The target is a PepSY domain-containing protein from Cyanophyceae, with the sequence: MSNPSSPTSATSAPEVGTPVDRLSDFVGARAGQAENAIQERGYRFVKADNSSGDAVYSYWQEIDTQYCVVIRTAEGRYDSIIYNGAAGNCQP

The starting binder is a nanobody, numbered sequentially like the target: QVQLQESGGGLVQAGGSLRLSCAASGNTEYLFIMGWYRQAPGKEREFVAAISIDGNTGYADSVKGRFTISRDNAKNTVYLQMNSLKPEDTAVYYCASGFGEYWGQGTQVTVSS

Co-folded model of the target and the binder:
């Protein structure tokens, strides 16, 4: 069997936890008002799950890079918008 | 402003099915992602399912394969088809937009064993 390395060899995803600069103005914004704008900036909603304490994690694919973005929403507001790795990290 | 109104809750035996509806009215630009959450007595509210206007869906692991979210964009209505219901699905089910920015009043689902 060949080495199972990724076929995308030249460019690596940002480190997990790196803020998404293109969406930094939405940190603290009301989620419902920002959702359409995030899609307009080239991000596609993929899935959501939740953690304890009413926080919801939504996963968005950055269309031009295929990188995975995770947005934490608490109390109806985005409080964190960070990279979550390569495209595979947005998959179920 | 957005108003969300749930319907379709009730009492059902384990293994049964229910279909919840959520009608939205008001400012439609806030309805890009709609979803369902639930809260059982003594527990924190938990995510159940969400659907984008483009039809992309996400589910909590506890309901995958049993629940199906869908939406009718012309009616601004989202649905939750709940199959193979278990007593642990008993909760007040809330419709939400913006991952909880706007909430409905809730509809009770009670699954008897």
């Amino acid at each position: 069997m060949s080495n199972p390395s990724s076929p995308t060899s030249a460019t690596s995803a940002p480190e997990v936890g790196t803020p998404v600069d293109r969406l930094s103005d939405f940190v603290g914004a009301r989620a419902g008002q920002a959702e359409n704008a995030i899609q307009e900036r080239g991000y596609r909603f993929v899935k959501a799950d939740n953690s304890s304490g009413d926080a919801v994690y939504s996963y968005w694919q950055e269309i031009d890079t295929q990188y995975c973005v995770v947005i934490r929403t608490a109390e109806g507001r985005y409080d964190s918008i960070i990279y979550n790795g390569a495209a595979g990290n947005c998959q179920p | 402003q957005v108003q969300l109104q749930e319907s379709g809750g009730g009492l059902v035996q384990a293994g049964g099915s229910l279909r919840l509806s959520c009608a939205a009215s008001g400012n439609t630009e806030y309805l890009f992602i709609m979803g369902w959450y639930r809260q059982a007595p003594g527990k924190e509210r938990e995510f159940v399912a969400a659907i984008s206007i483009d039809g992309n869906t996400g589910y909590a692991d506890s309901v995958k394969g049993r629940f199906t979210i869908s939406r009718d964009n012309a009616k601004n209505t989202v649905y939750l088809q709940m199959n193979s219901l278990k007593p642990e699905d008993t909760a007040v089910y809330y419709c939400a937009s913006g991952f909880g920015e706007y909430w409905g009043q809730g509809t009770q689902v009670t699954v008897s064993s």

All structures and binding effects described here are computed, not measured.

The first round makes Gly58→Leu in the binder's CDR2, where the glycine only grazes target Lys47. The substitution is predicted to impair binding severely. The model cannot place the variant reliably, so no contacts explain the loss, though a bulky, branched side chain may not fit against this target strand. The starting sequence remains the working design.

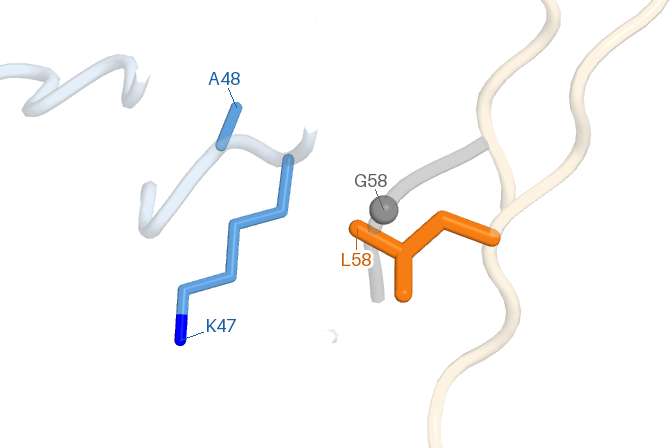
Gly58→Leu is shown with target Lys47 and Ala48, with the old side chain in gray, the new one in orange and target residues in blue. In every panel, a dashed line is a polar contact in that particular model; some don't hold up in repeat predictions, and the text doesn't count them.

Round 2 makes Gly100→Asn in CDR3, at a residue in marginal contact with target Gly76. This is computed to be strongly unfavorable, and the glycine stays. No dependable structure of the complex emerges. Asparagine may suit the local space or the shape of this loop poorly.

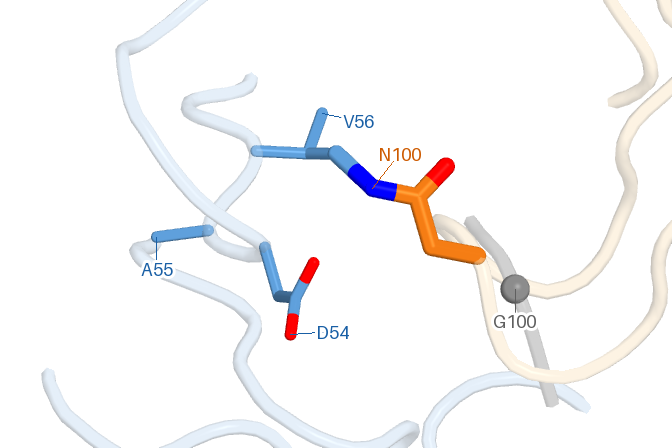
Gly100→Asn is shown with target Asp54, Ala55 and Val56.

Round 3 tests Gly98→Lys, also in CDR3, where the glycine lightly brushes target Ala31, Gly32, Glu35 and Thr73. By the model, the variant is far less likely to bind, and it is dropped. Its position on the target is uncertain. Although lysine could in principle pair with target Glu35, such a closely surrounded site probably lacks room for it.

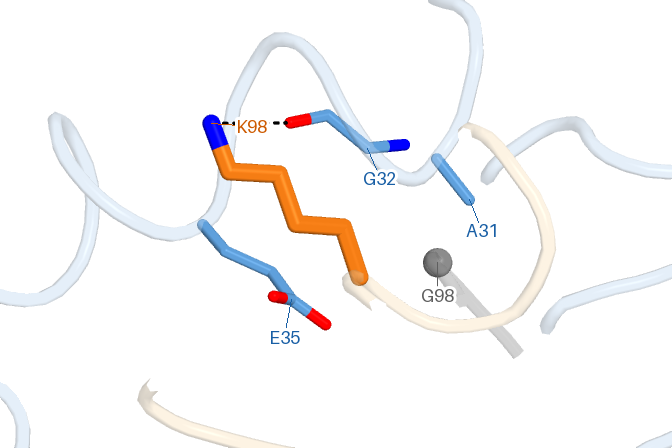
Gly98→Lys appears beside target Ala31, Gly32 and Glu35.

In round 4, Glu101→Asp shortens a CDR3 side chain that lies against target Arg30, forms a salt bridge with it and hydrogen-bonds to the backbone of target Gly32. The change is predicted to improve binding and enters the working design. Aspartate keeps these interactions and also packs against target Gly32. Elsewhere, binder Phe47 gains contact with target Val56 and binder Asn56 with target Phe45, while binder Glu44 loses its hydrogen bond to the backbone of target Gly53. The shorter acid plausibly draws the loop closer while preserving the charge pair.

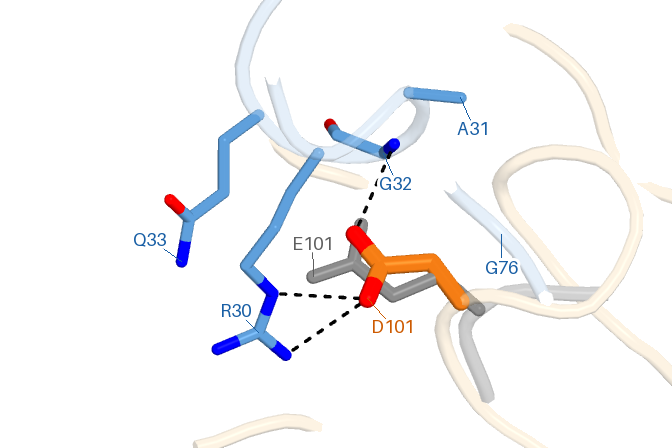
Glu101→Asp is shown among target Arg30, Ala31, Gly32, Gln33 and Gly76.

Round 5 makes Phe32→Gly in CDR1, where the ring rests on target Glu35, Asn36, Gln39 and Trp60. The substitution is computed to be unfavorable and is not kept. The glycine makes only faint contact with target Glu35 and Asn36, and binder Phe47 separates from target Val56. The likely cost is the surface that the ring buried against the target helix and the nearby tryptophan.

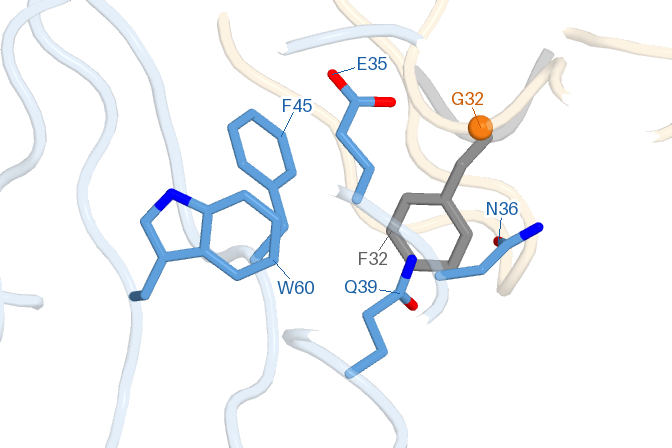
Phe32→Gly is shown with target Glu35, Asn36, Gln39, Phe45 and Trp60.

Round 6 tests Gly58→Ser, at a CDR2 glycine that now skims target Lys47 and Ala48. The variant is more likely to bind, by the model, and becomes the working design. The serine packs against target Lys47 and hydrogen-bonds to the backbone of target Ala48, although the packing that binder Phe47 and Asn56 gained in round 4 disappears. Together with the leucine result, this suggests room for a small polar group that can reach the strand's backbone, but not for a large hydrophobic one.

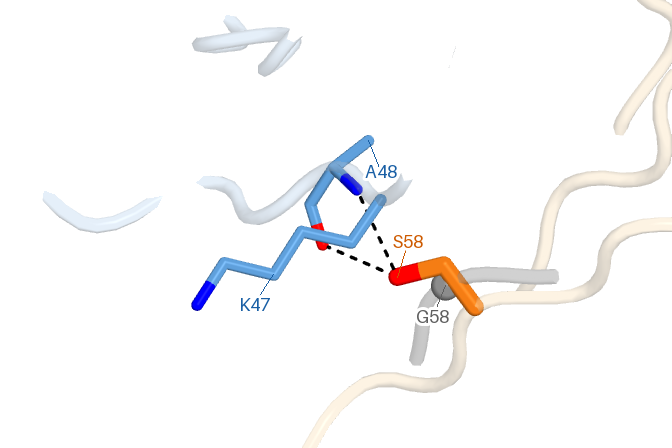
Gly58→Ser appears next to target Lys47 and Ala48.

Round 7 combines Asn56→Phe/Asp101→Glu. Binder Asn56, in CDR2, hydrogen-bonds to the backbone of target Phe45, while binder Asp101 engages target Arg30 and Gly32. The pair is predicted to impair binding, so neither substitution is retained. The phenylalanine lies against target Arg44 in place of the backbone bond. The glutamate bonds to the backbone of target Gly32 and Gln33 and still touches Arg30, but without the salt bridge, and binder Tyr102 loses a hydrogen bond to that arginine. Weaker polar anchoring is a plausible cause. Round 4 suggests that the glutamate contributes, but the phenylalanine's effect is not isolated.

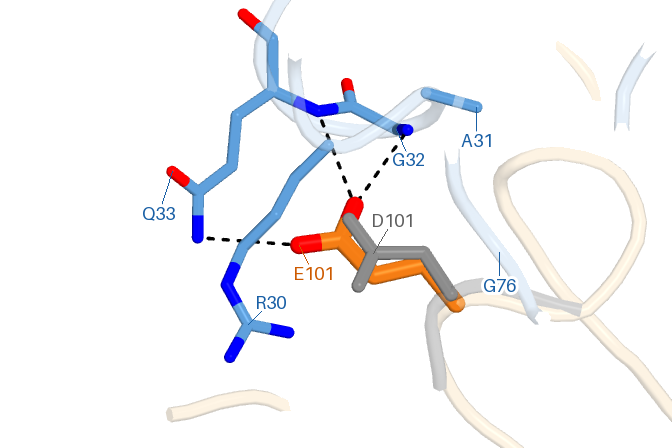
Asp101→Glu is shown with target Arg30, Ala31, Gly32, Gln33 and Gly76.

In round 8, Phe99→Tyr adds a hydroxyl to a CDR3 ring nestled among target Phe45, Ala48, Val56, Ser58 and Thr73. The computed effect is highly unfavorable, and phenylalanine stays. The model yields no trustworthy arrangement of the two proteins. This largely nonpolar pocket may offer the hydroxyl neither space nor a well-placed hydrogen-bond partner.

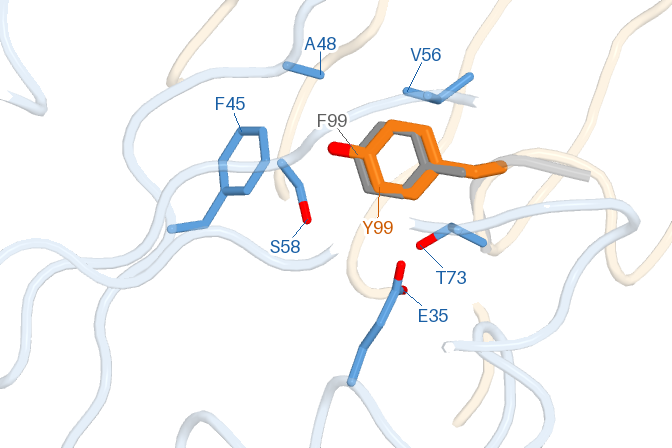
Phe99→Tyr is shown among target Glu35, Phe45, Ala48, Val56, Ser58 and Thr73.

Round 9 makes Ile53→Arg, at a CDR2 residue with no consistent contact with the target. Binding is predicted to improve, and the arginine joins the working design. It forms a hydrogen bond to target Asn36, while binder Phe47 loses contact with target Asp49. The long side chain, with its polar tip, appears to reach a partner on the helix that isoleucine cannot use.

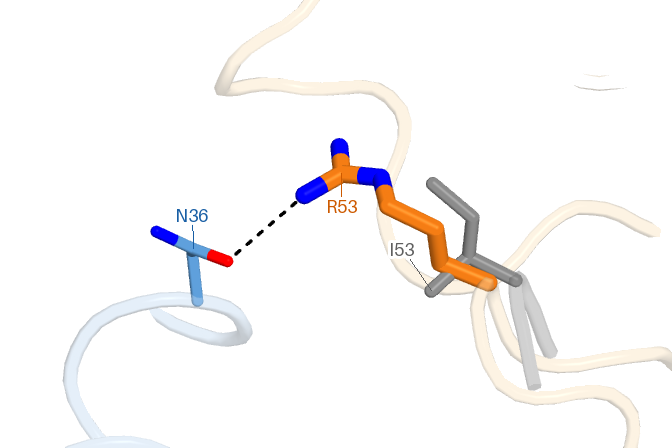
Ile53→Arg appears with target Asn36.

Round 10 changes adjacent CDR3 residues with Phe99→Met/Gly100→Thr. The phenylalanine occupies the pocket formed by target Phe45, Ala48, Val56, Ser58 and Thr73, and the glycine just reaches target Glu75 and Gly76. The combination is computed to be favorable, and both substitutions are carried forward. Methionine keeps only the packing with target Ser58 and Thr73. Threonine now covers target Val56 and hydrogen-bonds to the backbone of target Gly76 through both its main chain and its side chain. Binder Asp101 gains contact with target Gly76 and binder Tyr102 with target Arg30, while binder Phe47 trades packing against target Asn50 for a backbone hydrogen bond. A flexible methionine may let the loop settle where threonine can make its bonds, but neither substitution can be credited alone.

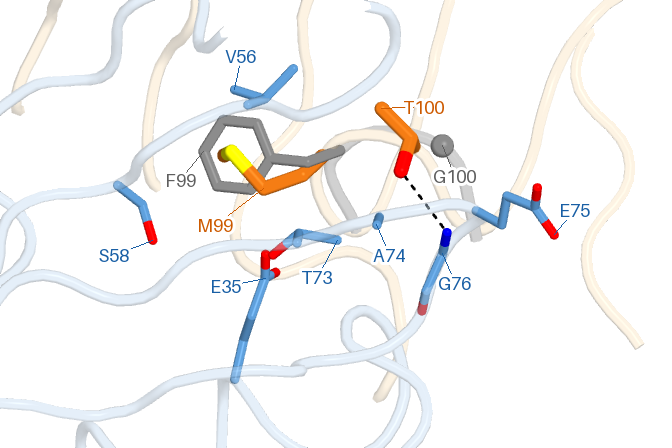
Phe99→Met/Gly100→Thr is shown with target Glu35, Val56, Ser58 and Thr73 through Gly76.

Round 11 tests Thr57→Met in CDR2, where the threonine has only glancing contact with target Val46. By the model, the variant is about as likely to bind as the working design, which stays as it is. Methionine touches the valine just as lightly, and binder Asn56 loses its bond to the backbone of target Phe45. The side chain here seems to contribute little to the interface.

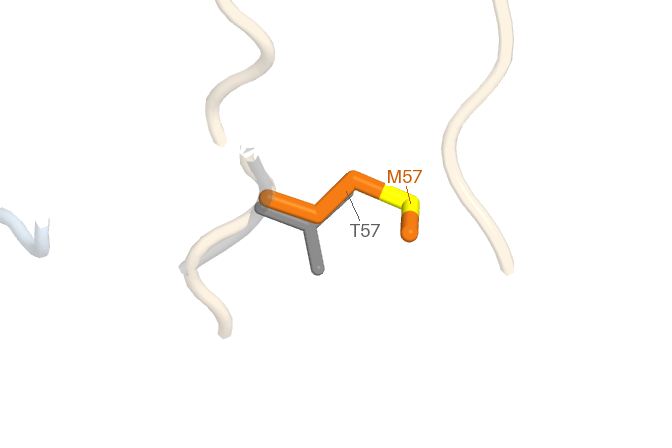
Thr57→Met is shown with no target residue close enough to be drawn.

In round 12, Phe32→His alters the CDR1 ring that lies across target Glu35, Asn36, Gln39 and Trp60. This is predicted to impair binding and is set aside. Histidine keeps these contacts except the one with target Asn36. Binder Tyr30 also parts from target Gly32, and binder Tyr102 loses its hydrogen bond to target Gln33. A smaller, more polar ring probably covers the patch less well, consistent with the glycine result.

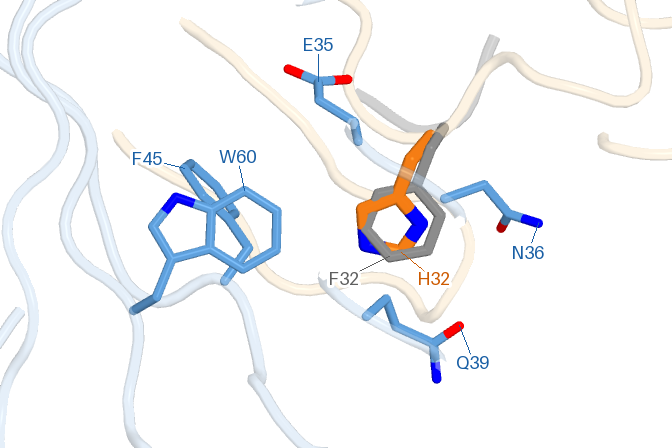
Phe32→His appears with target Glu35, Asn36, Gln39, Phe45 and Trp60.

Round 13 makes Tyr30→Thr/Tyr102→His. Binder Tyr30, in CDR1, rests on target Gly32 and Gln33, and binder Tyr102, in CDR3, lies against target Arg30 and Gly32 and hydrogen-bonds to Gln33. The model finds the variant less likely to bind, and both tyrosines stay. The threonine makes a backbone hydrogen bond to target Asn36 instead of the earlier packing, the histidine has no persistent partner, and binder Asp101 loses contact with target Gly76. Reduced aromatic cover at the start of the target helix is the likely cause, though the share of each substitution is unknown.

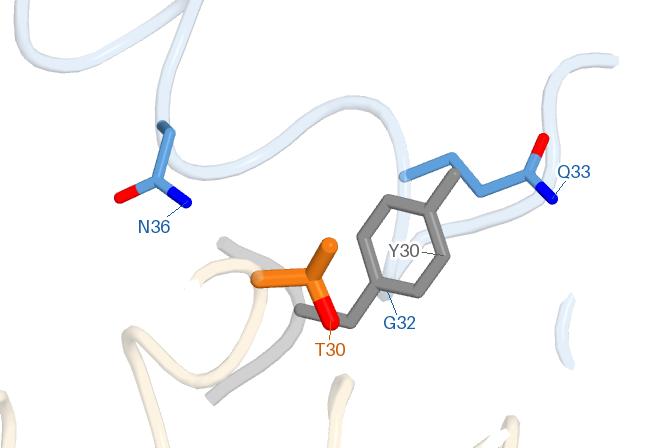
Tyr30→Thr is shown with target Gly32, Gln33 and Asn36.

Round 14 tests Met99→Lys, at the CDR3 side chain seated against target Ser58 and Thr73. It is computed to be strongly unfavorable, and methionine is retained. The variant has no reliably modelled binding mode. Both side chains are long and flexible, so the probable penalty is burying a charge in a mostly nonpolar pocket.

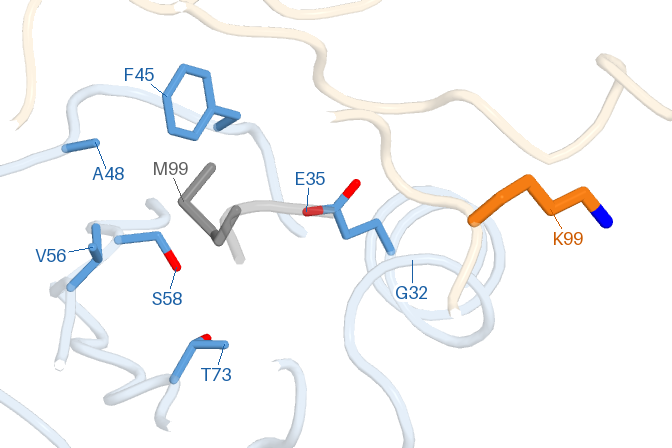
Met99→Lys is laid onto the earlier design's pose, with target Gly32, Glu35, Phe45, Ala48, Val56, Ser58 and Thr73.

In round 15, Asp101→Asn replaces the CDR3 acid that forms a salt bridge with target Arg30, bonds to the backbone of target Gly32 and packs against both and against target Gly76. A large impairment of binding is predicted, so aspartate remains. Asparagine preserves only the interactions with target Gly32. Binder Thr100 loses its packing with target Val56 and its main-chain bond to target Gly76, and binder Tyr102 no longer rests on target Arg30. Because the amide is nearly the same size as the acid, the charge seems to be what holds this stretch of the loop in place.

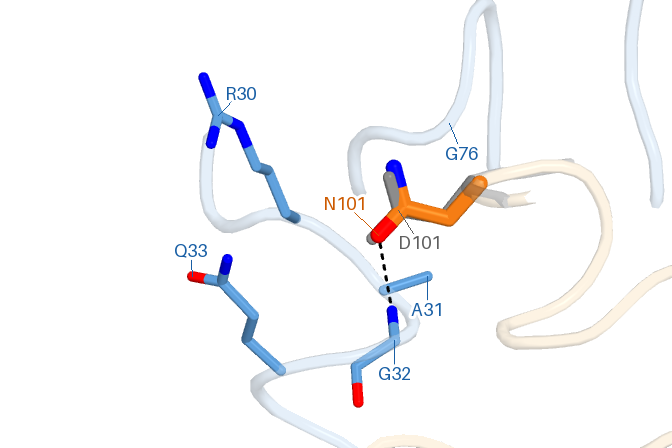
Asp101→Asn appears among target Arg30, Ala31, Gly32, Gln33 and Gly76.

Round 16 makes Gly98→Ser, at the CDR3 glycine in light contact with target Ala31, Gly32, Glu35 and Thr73. The variant is much less likely to bind, by the model, and is discarded. Serine packs against target Ala31 and hydrogen-bonds to target Glu35, and binder Phe47 gains packing with target Asp49 and Asn50. However, binder Tyr30 comes away from target Gly32 and Gln33, and binder Thr100 from target Val56. Taken with the lysine result, this suggests that even a small side chain here displaces its neighbors or disfavors a backbone shape open to glycine.

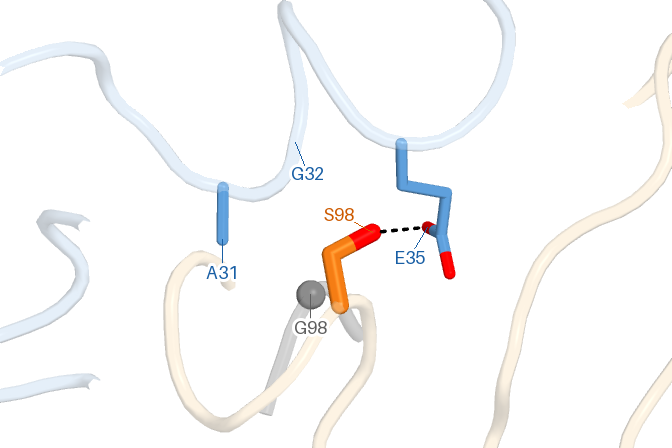
Gly98→Ser is shown beside target Ala31, Gly32 and Glu35.

Round 17 tests Tyr102→Asp, at the CDR3 ring that covers target Arg30 and Gly32 and hydrogen-bonds to target Gln33. The substitution is computed to be very unfavorable and is not adopted. Aspartate makes no lasting contact, despite the nearby arginine. Binder Asp101 loses its packing with target Gly76, while binder Phe47 gains packing with target Asn50. The site apparently depends on the ring's reach and flat surface, and a second acid beside binder Asp101 may add repulsion.

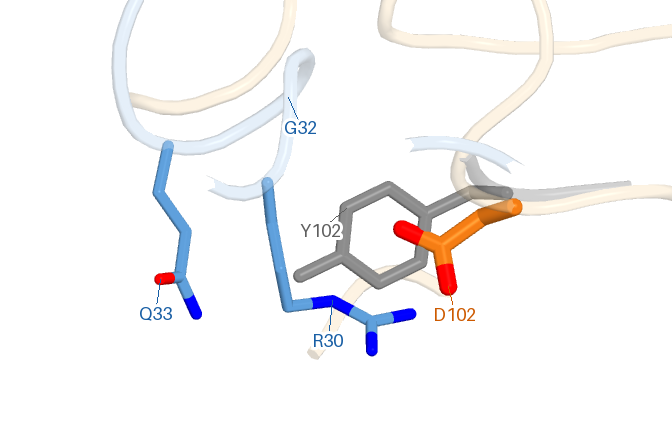
Tyr102→Asp is shown with target Arg30, Gly32 and Gln33.

The best design overall is the working design from round 10, which carries Ile53→Arg/Gly58→Ser/Phe99→Met/Gly100→Thr/Glu101→Asp. By the model it is far more likely to bind than the starting nanobody, and its interface is predicted with confidence.

Its sequence is: QVQLQESGGGLVQAGGSLRLSCAASGNTEYLFIMGWYRQAPGKEREFVAAISRDGNTSYADSVKGRFTISRDNAKNTVYLQMNSLKPEDTAVYYCASGMTDYWGQGTQVTVSS

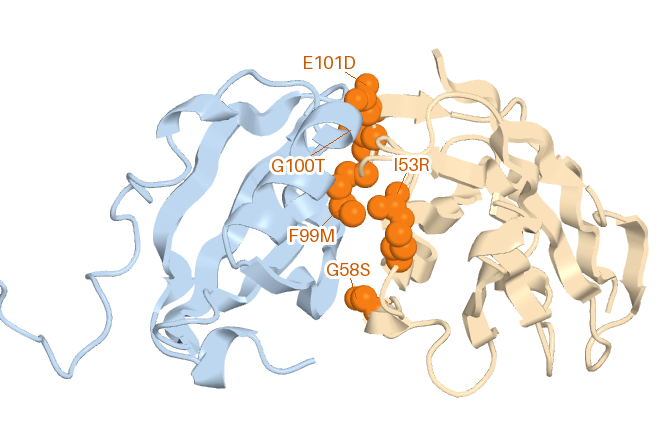
The whole final complex is shown with the target in pale blue, the binder in pale orange and the side chains that differ from the start as orange spheres.

Against this target, the predictions favor a closely fitted CDR3. Its anchor is a short acid at binder position 101, paired with target Arg30 and flanked by tyrosine at 102. Binder position 98 is best left as glycine, and 99 calls for a nonpolar side chain. The preferred combination is methionine at 99 with threonine at 100, which bonds to the backbone of target Gly76.

In CDR1, the predictions favor phenylalanine at 32 against the target helix and Trp60, and probably tyrosine at 30, which is tested only in a pair. In CDR2, they favor polar side chains of suitable length: arginine at 53 to reach target Asn36, and serine at 58 to meet the backbone of target Ala48. Binder Ile33, Tyr37, Phe47, Ser52 and Asn56 also line the modelled interface, but are not tested individually. The changes predicted to be most costly, and so the ones to avoid in the binder, are a side chain at 98, a hydroxyl or positive charge at 99, asparagine at 100 beside Phe99, loss of the charge at 101, an acid at 102 and hydrophobic bulk at 58.